# Editing an antibody Fv against the putative RNase MJ1380

The starting design was an antibody Fv set against a largely helical face of MJ1380, a putative RNase from Methanocaldococcus jannaschii. All structures and binding effects described here were computed, not measured.

Target sequence: MSKRDVKAFLYDILESANDVIEFTKDIDYNEFINNKMIRYAVIRALEIIGEASRYINNDFREKFPNVPWKEMVGLRNILIHKYFGIDYILLWKIVKEDVPKIKKEVEIV

Starting design, numbered sequentially along each chain: VH: EVQLVQSGAEVKKPGASVKVSCKASGYDFTSYGIHWVRQAPGQGLEWIGYISPSNGGTTYARKFQGRVTMTADTSTSTVYMELSSLRSEDTAVYYCARVVGFYGYAFEYWGQGTLVTVSS VL: DVQVTQSPSSLSASVGDRVTITCRSSQSINPDLPGNSLSWYLHKPGKAPQLLIYEVNFRDSGVPDRFSGSGSGTDFTLTISSLQPEDFATYYCQQSYDGYSTFGQGTKVEIK

In silico complex, binder last:
């Protein structure tokens, strides 16, 4: 059922990407790492991007090769690296550099 | 374009250590984890562990805990795997591999392999 | 300590045959949970392994559509719908559970 309506999954991806941008637009890295509520909200939004991306099949992905599908799917795994602590340096880099690209490429799908 | 180039073959004696390098190019080095996998003669693939180059975080397979150390040098885009207290059963081809996507666990790009021979 | 067993250990097939390889995990793997995944690799002597399938059923870039993956729980399958000359190799499944990885013992696909 849910795998049959790719528009709903793309909407979830876009909404979550917009949330990440909004939650972090007026802060820097030091403010980010010192604000637990923002970190948890950002992580959850990124995980939603990863979860929704898993329902977009190979055939659809091949039609839109500029969308970073592989990177997006991996976002569901952010918390698994907890054994050495969450990698906040990578997380912040994704927030500032990759999420805007995800939004841009998914919008034009 | 994505390449992982490993250091050359090594011959070691039991009890020694070996340090294998894996130089990455063609992508943003700090955005993807690097895993190490080995294959002993006549055996299958065996996972050793991984490193996140962005913060140096590591996870090692239980079998190798205490004998393996992985490090990353972002200035040269190189990861290292050091295996200590070598035994004959550590004779293997050692591969570095880069993950698919952010935080991934599948190995999309592989180094050419480094043969480490532990002679008794 | 999750173990992964492939079946069969080896098989002989002809070009054009449909080939099925099974990977069974000692623990149930829910691929919807973070850190849980199953992947398939092709490995030829003297070469590095090549990723075929990640996240149970997604083909890596450039992998032909004759390769497909499926499964859930403890049982996962790689299918090659029409075997080609370049497909004679050893195949490995790789399972990830809670961030740790384990490979199956391999399945050698030989020319009949």
């Amino acid at each position: 059922m849910s795998k049959r309506d790719v528009k709903a999954f793309l909407y979830d991806i876009l909404e979550s990407a917009n949330d990440v941008i909004e939650f972090t637009k007026d802060i820097d890295y030091n403010e980010f790492i010192n604000n637990k509520m923002i970190r948890y909200a950002v992580i959850r939004a990124l995980e939603i991007i990863g979860e929704a991306s898993r329902y977009i099949n190979n055939d659809f992905r091949e039609k839109f090769p500029n969308v970073p599908w592989k990177e997006m799917v991996g976002l569901r795994n952010i918390l698994i690296h907890k054994y050495f602590g969450i990698d906040y340096i990578l997380l912040w880099k994704i927030v500032k550099e990759d999420v805007p690209k995800i939004k841009k490429e998914v919008e034009i799908v | 374009e994505v390449q992982l180039v490993q250091s050359g073959a090594e011959v070691k004696k039991p009890g020694a250590s070996v340090k294998v390098s894996c130089k990455a190019s063609g992508y943003d080095f700090t955005s993807y984890g690097i895993h190490w996998v080995r294959q002993a003669p006549g055996q299958g693939l065996e996972w050793i562990g991984y490193i996140s180059p962005s913060n140096g975080g590591t996870t090692y397979a239980r079998k190798f805990q205490g004998r393996v150390t992985m490090t990353a040098d972002t200035s040269t885009s190189t990861v290292y795997m050091e295996l200590s207290s070598l035994r004959s059963e550590d004779t293997a081809v050692y591969y570095c591999a880069r993950v698919v996507g952010f935080y991934g666990y599948a190995f999309e790009y592989w180094g050419q392999g480094t043969l480490v021979t532990v002679s008794s | 300590d999750v173990q992964v067993t492939q079946s069969p250990s080896s098989l002989s097939a002809s070009v054009g045959d449909r080939v099925t390889i099974t990977c069974r995990s000692s623990q149930s793997i829910n691929p919807d949970l973070p850190g849980n995944s199953l992947s398939w690799y092709l490995h030829k002597p003297g070469k590095a392994p090549q990723l075929l399938i990640y996240e149970v059923n997604f083909r890596d870039s450039g992998v032909p559509d004759r390769f497909s993956g499926s499964g859930s729980g403890t049982d996962f399958t790689l299918t090659i719908s029409s075997l080609q000359p370049e497909d004679f190799a050893t195949y490995y499944c790789q399972q990830s559970y809670d961030g740790y990885s384990t490979f199956g013992q391999g399945t050698k696909v030989e020319i009949k």

Heavy-chain F102 and Y103, in CDR-H3, lay against target L75 and I94, while CDR-H1 reached target K93 and CDR-H2 met target H81 and D87. Light-chain CDR-L1 made backbone hydrogen bonds to target R76 and N77, and CDR-L2 faced the target helix around R54 and R61. Both chains touched target K70.

Each mutant was built from, and compared with, the best design so far, called the reference.

## Heavy-chain F to L at position 102

With F to L, engagement with the target likely remained steady. The CDR-H3 phenylalanine had touched target E71, L75, I94 and D98, whereas leucine reached only E71 and I94. A smaller hydrophobic side chain apparently sufficed.

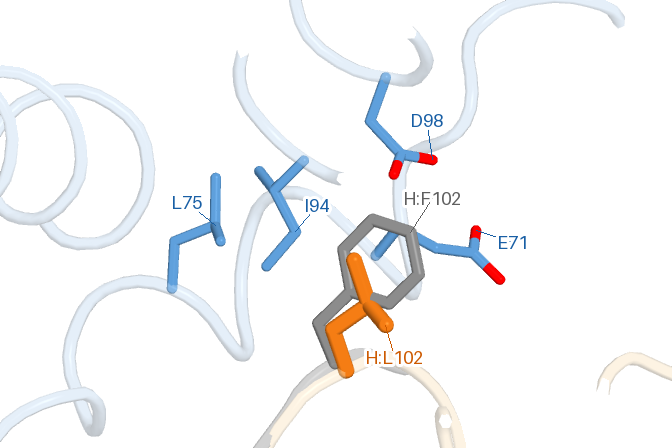
Heavy-chain F (gray) to L (orange) at position 102, with target E71, L75, I94 and D98 (blue). Dashes in these pictures mark polar contacts in a single prediction; the text follows the consensus of the predictions, so the two can differ.

## Heavy-chain S to R at position 31

The predicted grip of the S to R mutant neither tightened nor loosened. In CDR-H1, serine's hydrogen bond to target K93 gave way to packing against target L90 and K93 and salt bridges with E97 and D98. Arginine's charge also sat close to that of K93, perhaps cancelling the gain.

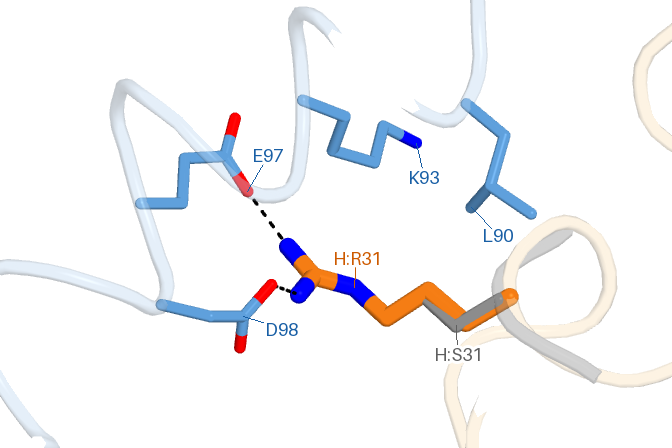
Heavy-chain S to R at position 31, with target L90, K93, E97 and D98.

## Light-chain R to E at position 59

With R to E, the binder was predicted to grip the target about the same. This CDR-L2 charge reversal removed a salt bridge to target E62 and packing against target N58, though glutamate still hydrogen-bonded to N58. That bridge seemed dispensable.

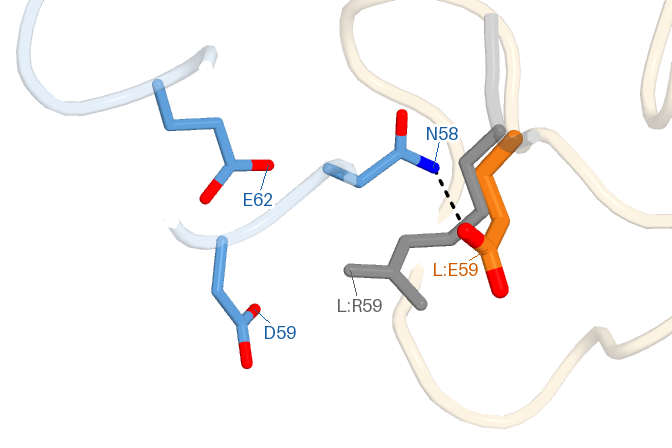
Light-chain R to E at position 59, with target N58, D59 and E62.

## Light-chain N to Y at position 36

The N to Y edit was neutral for predicted affinity. Either residue at this CDR-L1 position made a backbone hydrogen bond to target R76, which may explain why the side chain mattered little.

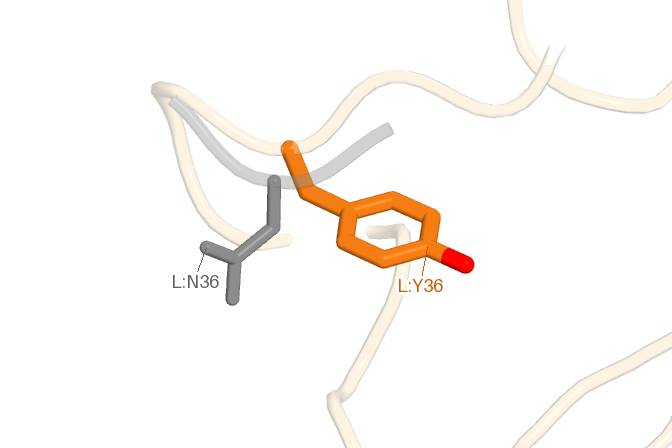
Light-chain N to Y at position 36, with no target residue near enough to draw.

## Light-chain D to F at position 98

D to F probably left the modelled binding just as tight. In CDR-L3, aspartate had only grazed target I80, and phenylalanine merely brushed I80 and H81. The ring seemingly found little surface to bury.

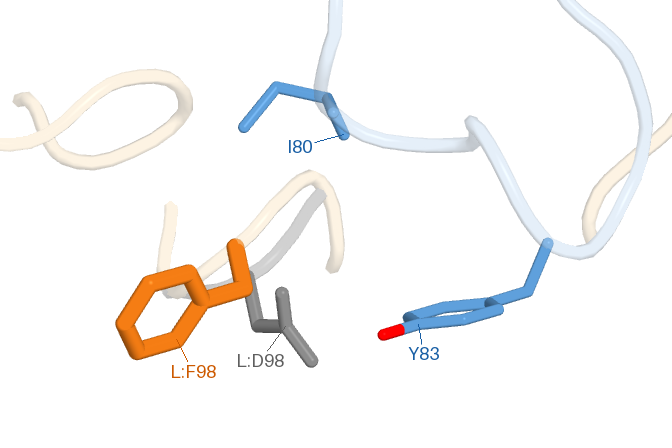
Light-chain D to F at position 98, with target I80 and Y83.

## Heavy-chain Y to S at position 50

Carrying Y to S, the modelled complex appeared as stable as the reference. The CDR-H2 tyrosine had rested against target H81 and hydrogen-bonded to it, while serine made no lasting contact. Those interactions apparently contributed little.

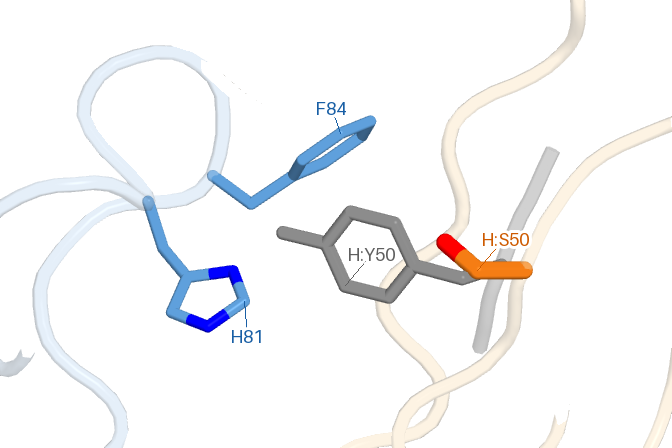
Heavy-chain Y to S at position 50, with target H81 and F84.

## Heavy-chain S to K at position 31

With S to K, predicted engagement intensified, and this mutant became the reference. Like arginine, lysine traded serine's hydrogen bond for packing against target L90 and K93 and salt bridges with target E97 and D98. Unlike arginine, it did not bring its charge close to K93, a plausible reason for the difference.

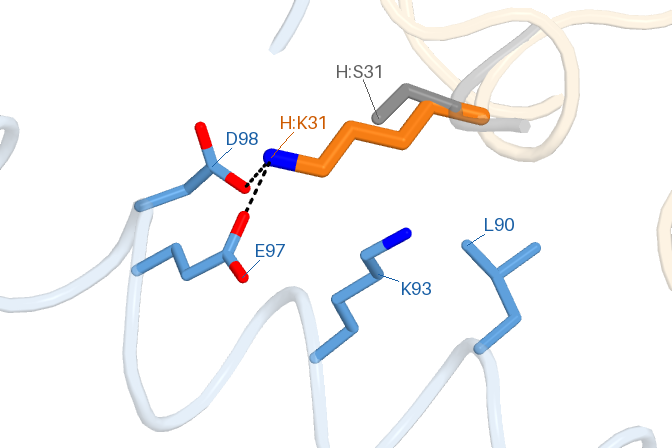
Heavy-chain S to K at position 31, with target L90, K93, E97 and D98.

## Heavy-chain G to R at position 101

The predicted grip of the G to R mutant loosened greatly. The CDR-H3 glycine had scarcely met target K70 and E71, whereas arginine pressed against E71 and paired with target D98. However, heavy-chain D28 lost its salt bridge to target K93, and heavy-chain K31 lost its packing against target L90 and K93. The added bulk may have displaced neighboring CDR-H1.

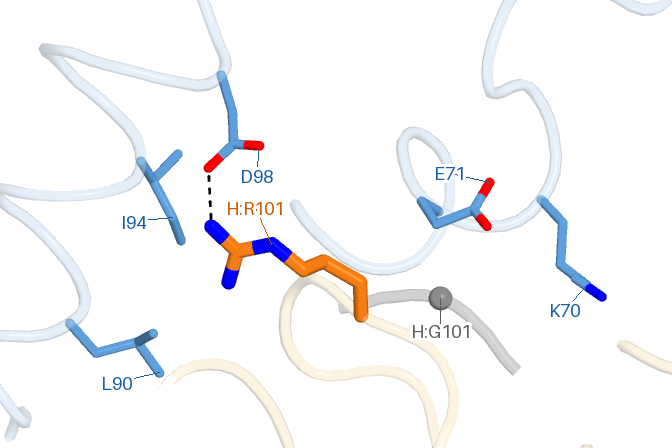
Heavy-chain G to R at position 101, with target K70, E71, L90, I94 and D98.

## Heavy-chain V to N at position 100

With V to N, the binder was expected to hold the target about equally well. Both side chains lay against target K70, suggesting that this CDR-H3 position accepted a compact residue whether polar or not.

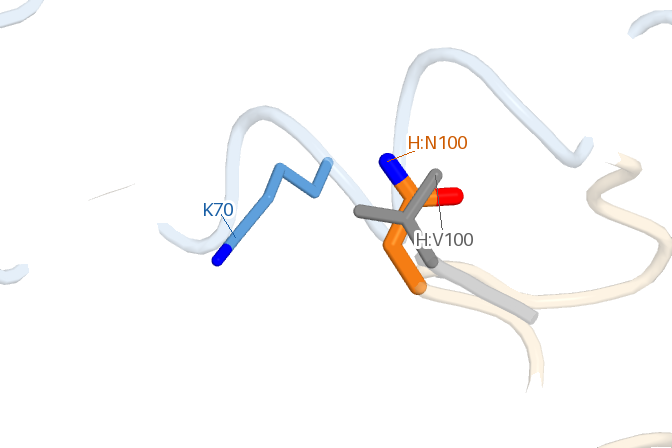
Heavy-chain V to N at position 100, with target K70.

## Heavy-chain S to N at position 54

The S to N edit left computed affinity essentially unchanged. Asparagine kept serine's hydrogen bond from CDR-H2 to target D87 and added packing there, while heavy-chain N55 lost its own packing against D87. The exchange may have balanced out.

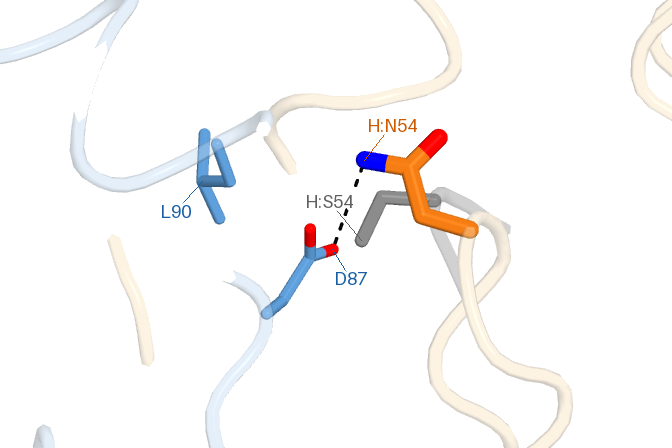
Heavy-chain S to N at position 54, with target D87 and L90.

## Heavy-chain F to E at position 102

F to E was predicted to leave the Fv binding less tightly. Glutamate touched target E71, L90 and I94 but lost phenylalanine's packing against L75 and D98. Placing a negative charge on a partly hydrophobic patch, close to acidic D98, was the likely cost.

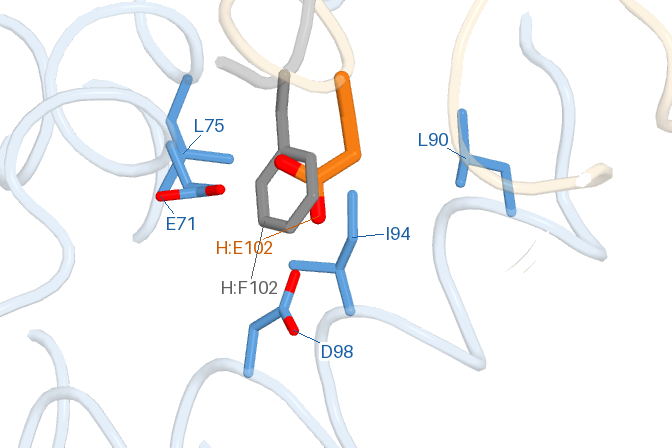
Heavy-chain F to E at position 102, with target E71, L75, L90, I94 and D98.

## Heavy-chain E to W at position 108

Carrying E to W, the modelled complex appeared less stable than the reference. Tryptophan still lay against target K70 but could not replace glutamate's salt bridge. At this CDR-H3 position, packing alone seemed insufficient.

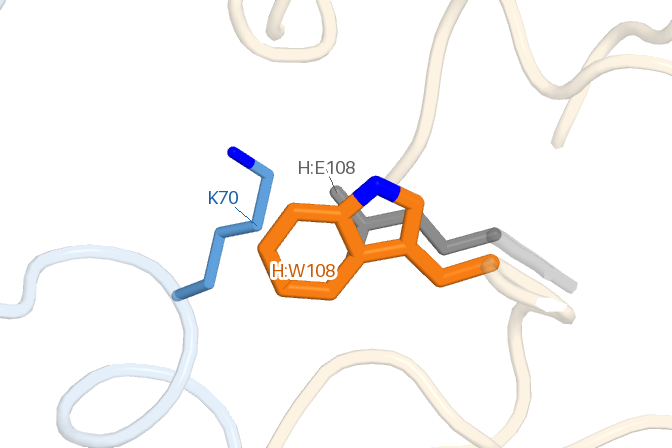
Heavy-chain E to W at position 108, with target K70.

## Heavy-chain N to E at position 55

The N to E mutant's predicted engagement held steady. Glutamate kept asparagine's contact with target D87 while bringing like charges together. Any repulsion appeared tolerable in this part of CDR-H2, though the contacts did not show why.

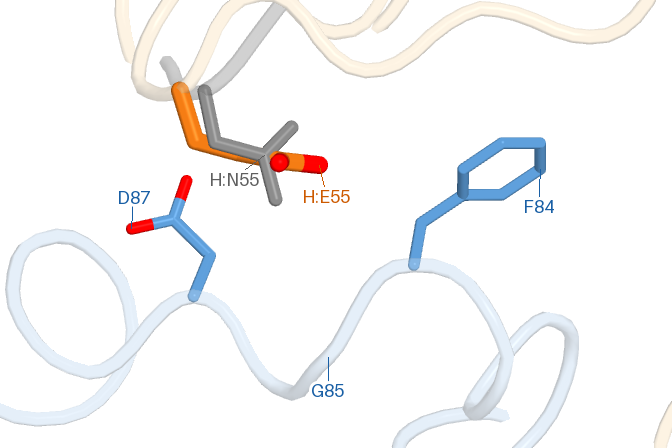
Heavy-chain N to E at position 55, with target F84, G85 and D87.

## Heavy-chain S to H at position 54

The computed grip of the S to H mutant loosened slightly. Histidine leaned against target D87 and L90 but gave up the hydrogen bond to D87. Since serine and asparagine both made that bond and fared alike, its loss was a plausible cause.

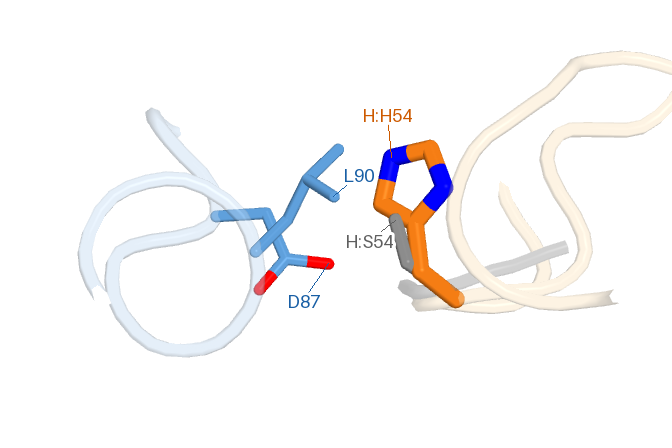
Heavy-chain S to H at position 54, with target D87 and L90.

## Light-chain F to L at position 58

With F to L, the binder was predicted to grip slightly better, and the edit joined heavy-chain K31 in the reference. The CDR-L2 phenylalanine had lain against target R54 and R61, whereas leucine touched target R61 and V73. Its branched side chain may have fitted better beside the hydrophobic valine.

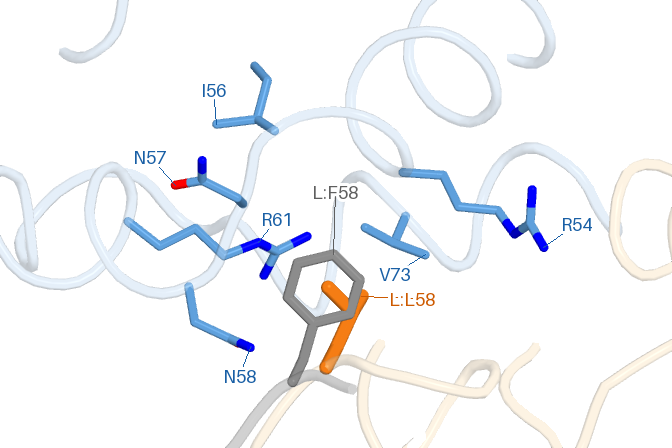
Light-chain F to L at position 58, with target residues including R54, R61 and V73.

## Heavy-chain Y to V at position 105

The Y to V edit slightly enhanced predicted affinity and was carried into the reference. By this stage, the CDR-H3 tyrosine had been touching target N77, I80 and H81 and hydrogen-bonding to H81. Valine only skimmed N77 and I80, so the contacts did not explain the gain.

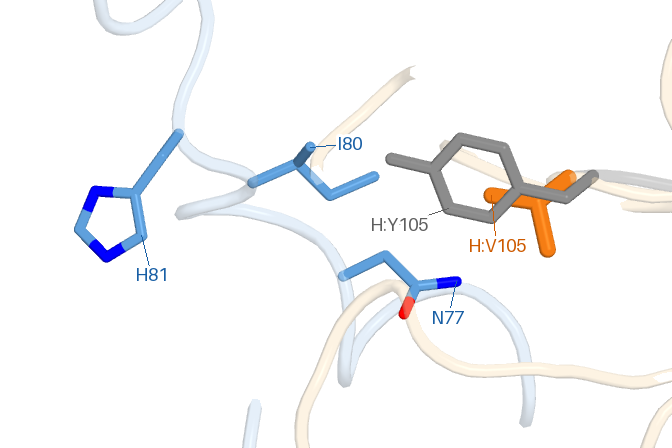
Heavy-chain Y to V at position 105, with target N77, I80 and H81.

## Light-chain D to W at position 60

D to W probably left the modelled binding weaker. The CDR-L2 aspartate had formed a salt bridge with target K70, while tryptophan found no stable partner. As at heavy-chain position 108, this lysine seemed to favor an acidic neighbor.

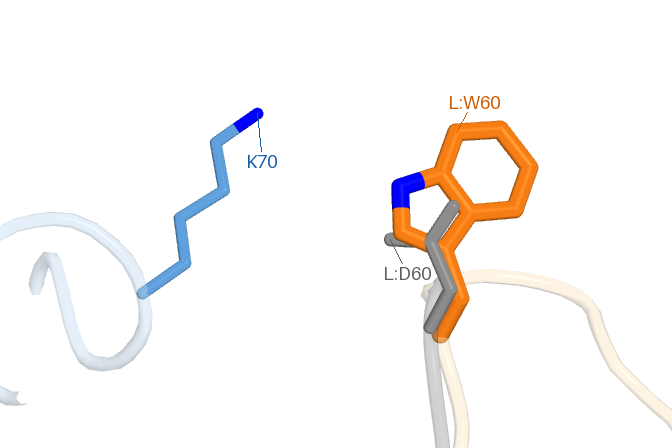
Light-chain D to W at position 60, with target K70.

## Light-chain N to F at position 57

Carrying N to F, the computed complex appeared as stable as the reference. The backbone hydrogen bond from CDR-L2 to target N58 survived, and the ring's new contact with target R54 apparently added little.

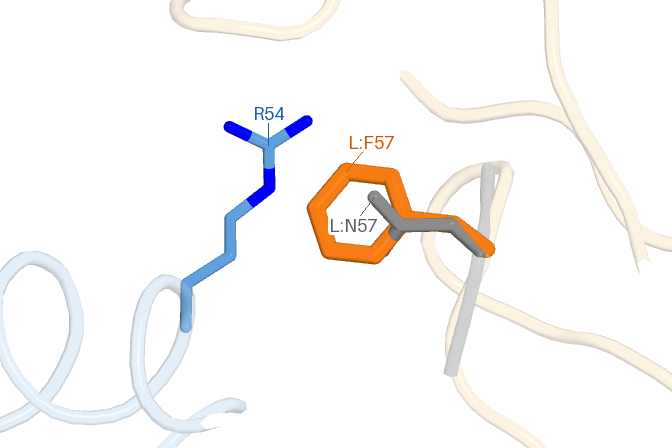
Light-chain N to F at position 57, with target R54.

## Heavy-chain F to W at position 102

With F to W, predicted engagement faded. Tryptophan kept phenylalanine's partners and also reached target I102. Elsewhere, light-chain D32, L58 and R59 lost contacts with target R76, V73 and D59, respectively. The larger ring may have shifted how the Fv sat.

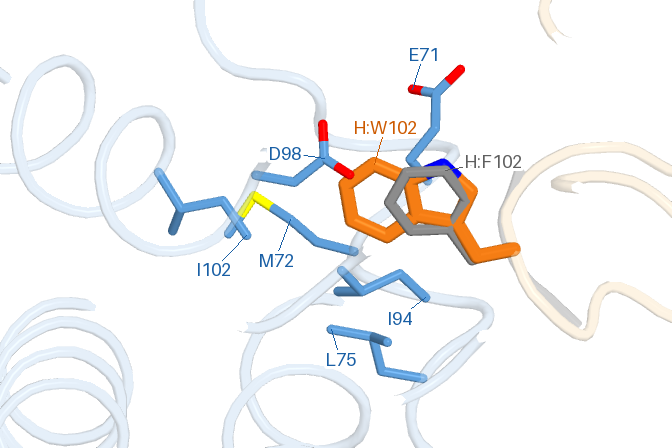
Heavy-chain F to W at position 102, with target E71, M72, L75, I94, D98 and I102.

## The final design and what the target favored

The best design combined heavy-chain S to K at position 31, light-chain F to L at position 58 and heavy-chain Y to V at position 105. It was predicted to bind far better than the start, and its interface was modelled with confidence.

Final sequence: VH: EVQLVQSGAEVKKPGASVKVSCKASGYDFTKYGIHWVRQAPGQGLEWIGYISPSNGGTTYARKFQGRVTMTADTSTSTVYMELSSLRSEDTAVYYCARVVGFYGVAFEYWGQGTLVTVSS VL: DVQVTQSPSSLSASVGDRVTITCRSSQSINPDLPGNSLSWYLHKPGKAPQLLIYEVNLRDSGVPDRFSGSGSGTDFTLTISSLQPEDFATYYCQQSYDGYSTFGQGTKVEIK

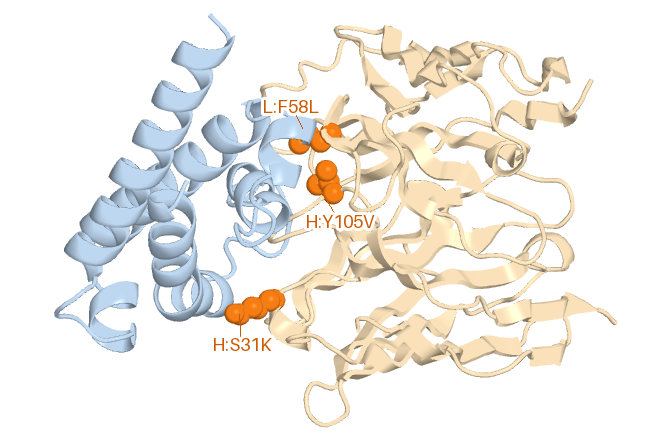
The final complex, with the target pale blue, the binder pale orange and the edited side chains as orange spheres.

The predictions favored matching charges at particular sites: lysine at heavy-chain 31 facing target E97 and D98, and acids at heavy-chain 108 and light-chain 60 facing target K70. They also favored phenylalanine or leucine at heavy-chain 102 against target I94. Milder preferences were for leucine at light-chain 58, valine at heavy-chain 105, and a small hydrogen-bonding residue at heavy-chain 54 beside target D87. Heavy-chain Y103 and the CDR-L1 backbone remained central contacts, though their importance was not tested directly.

The edits to avoid, by these predictions, were glutamate or tryptophan at heavy-chain 102, tryptophan in place of either acid beside target K70, and above all arginine in place of heavy-chain G101.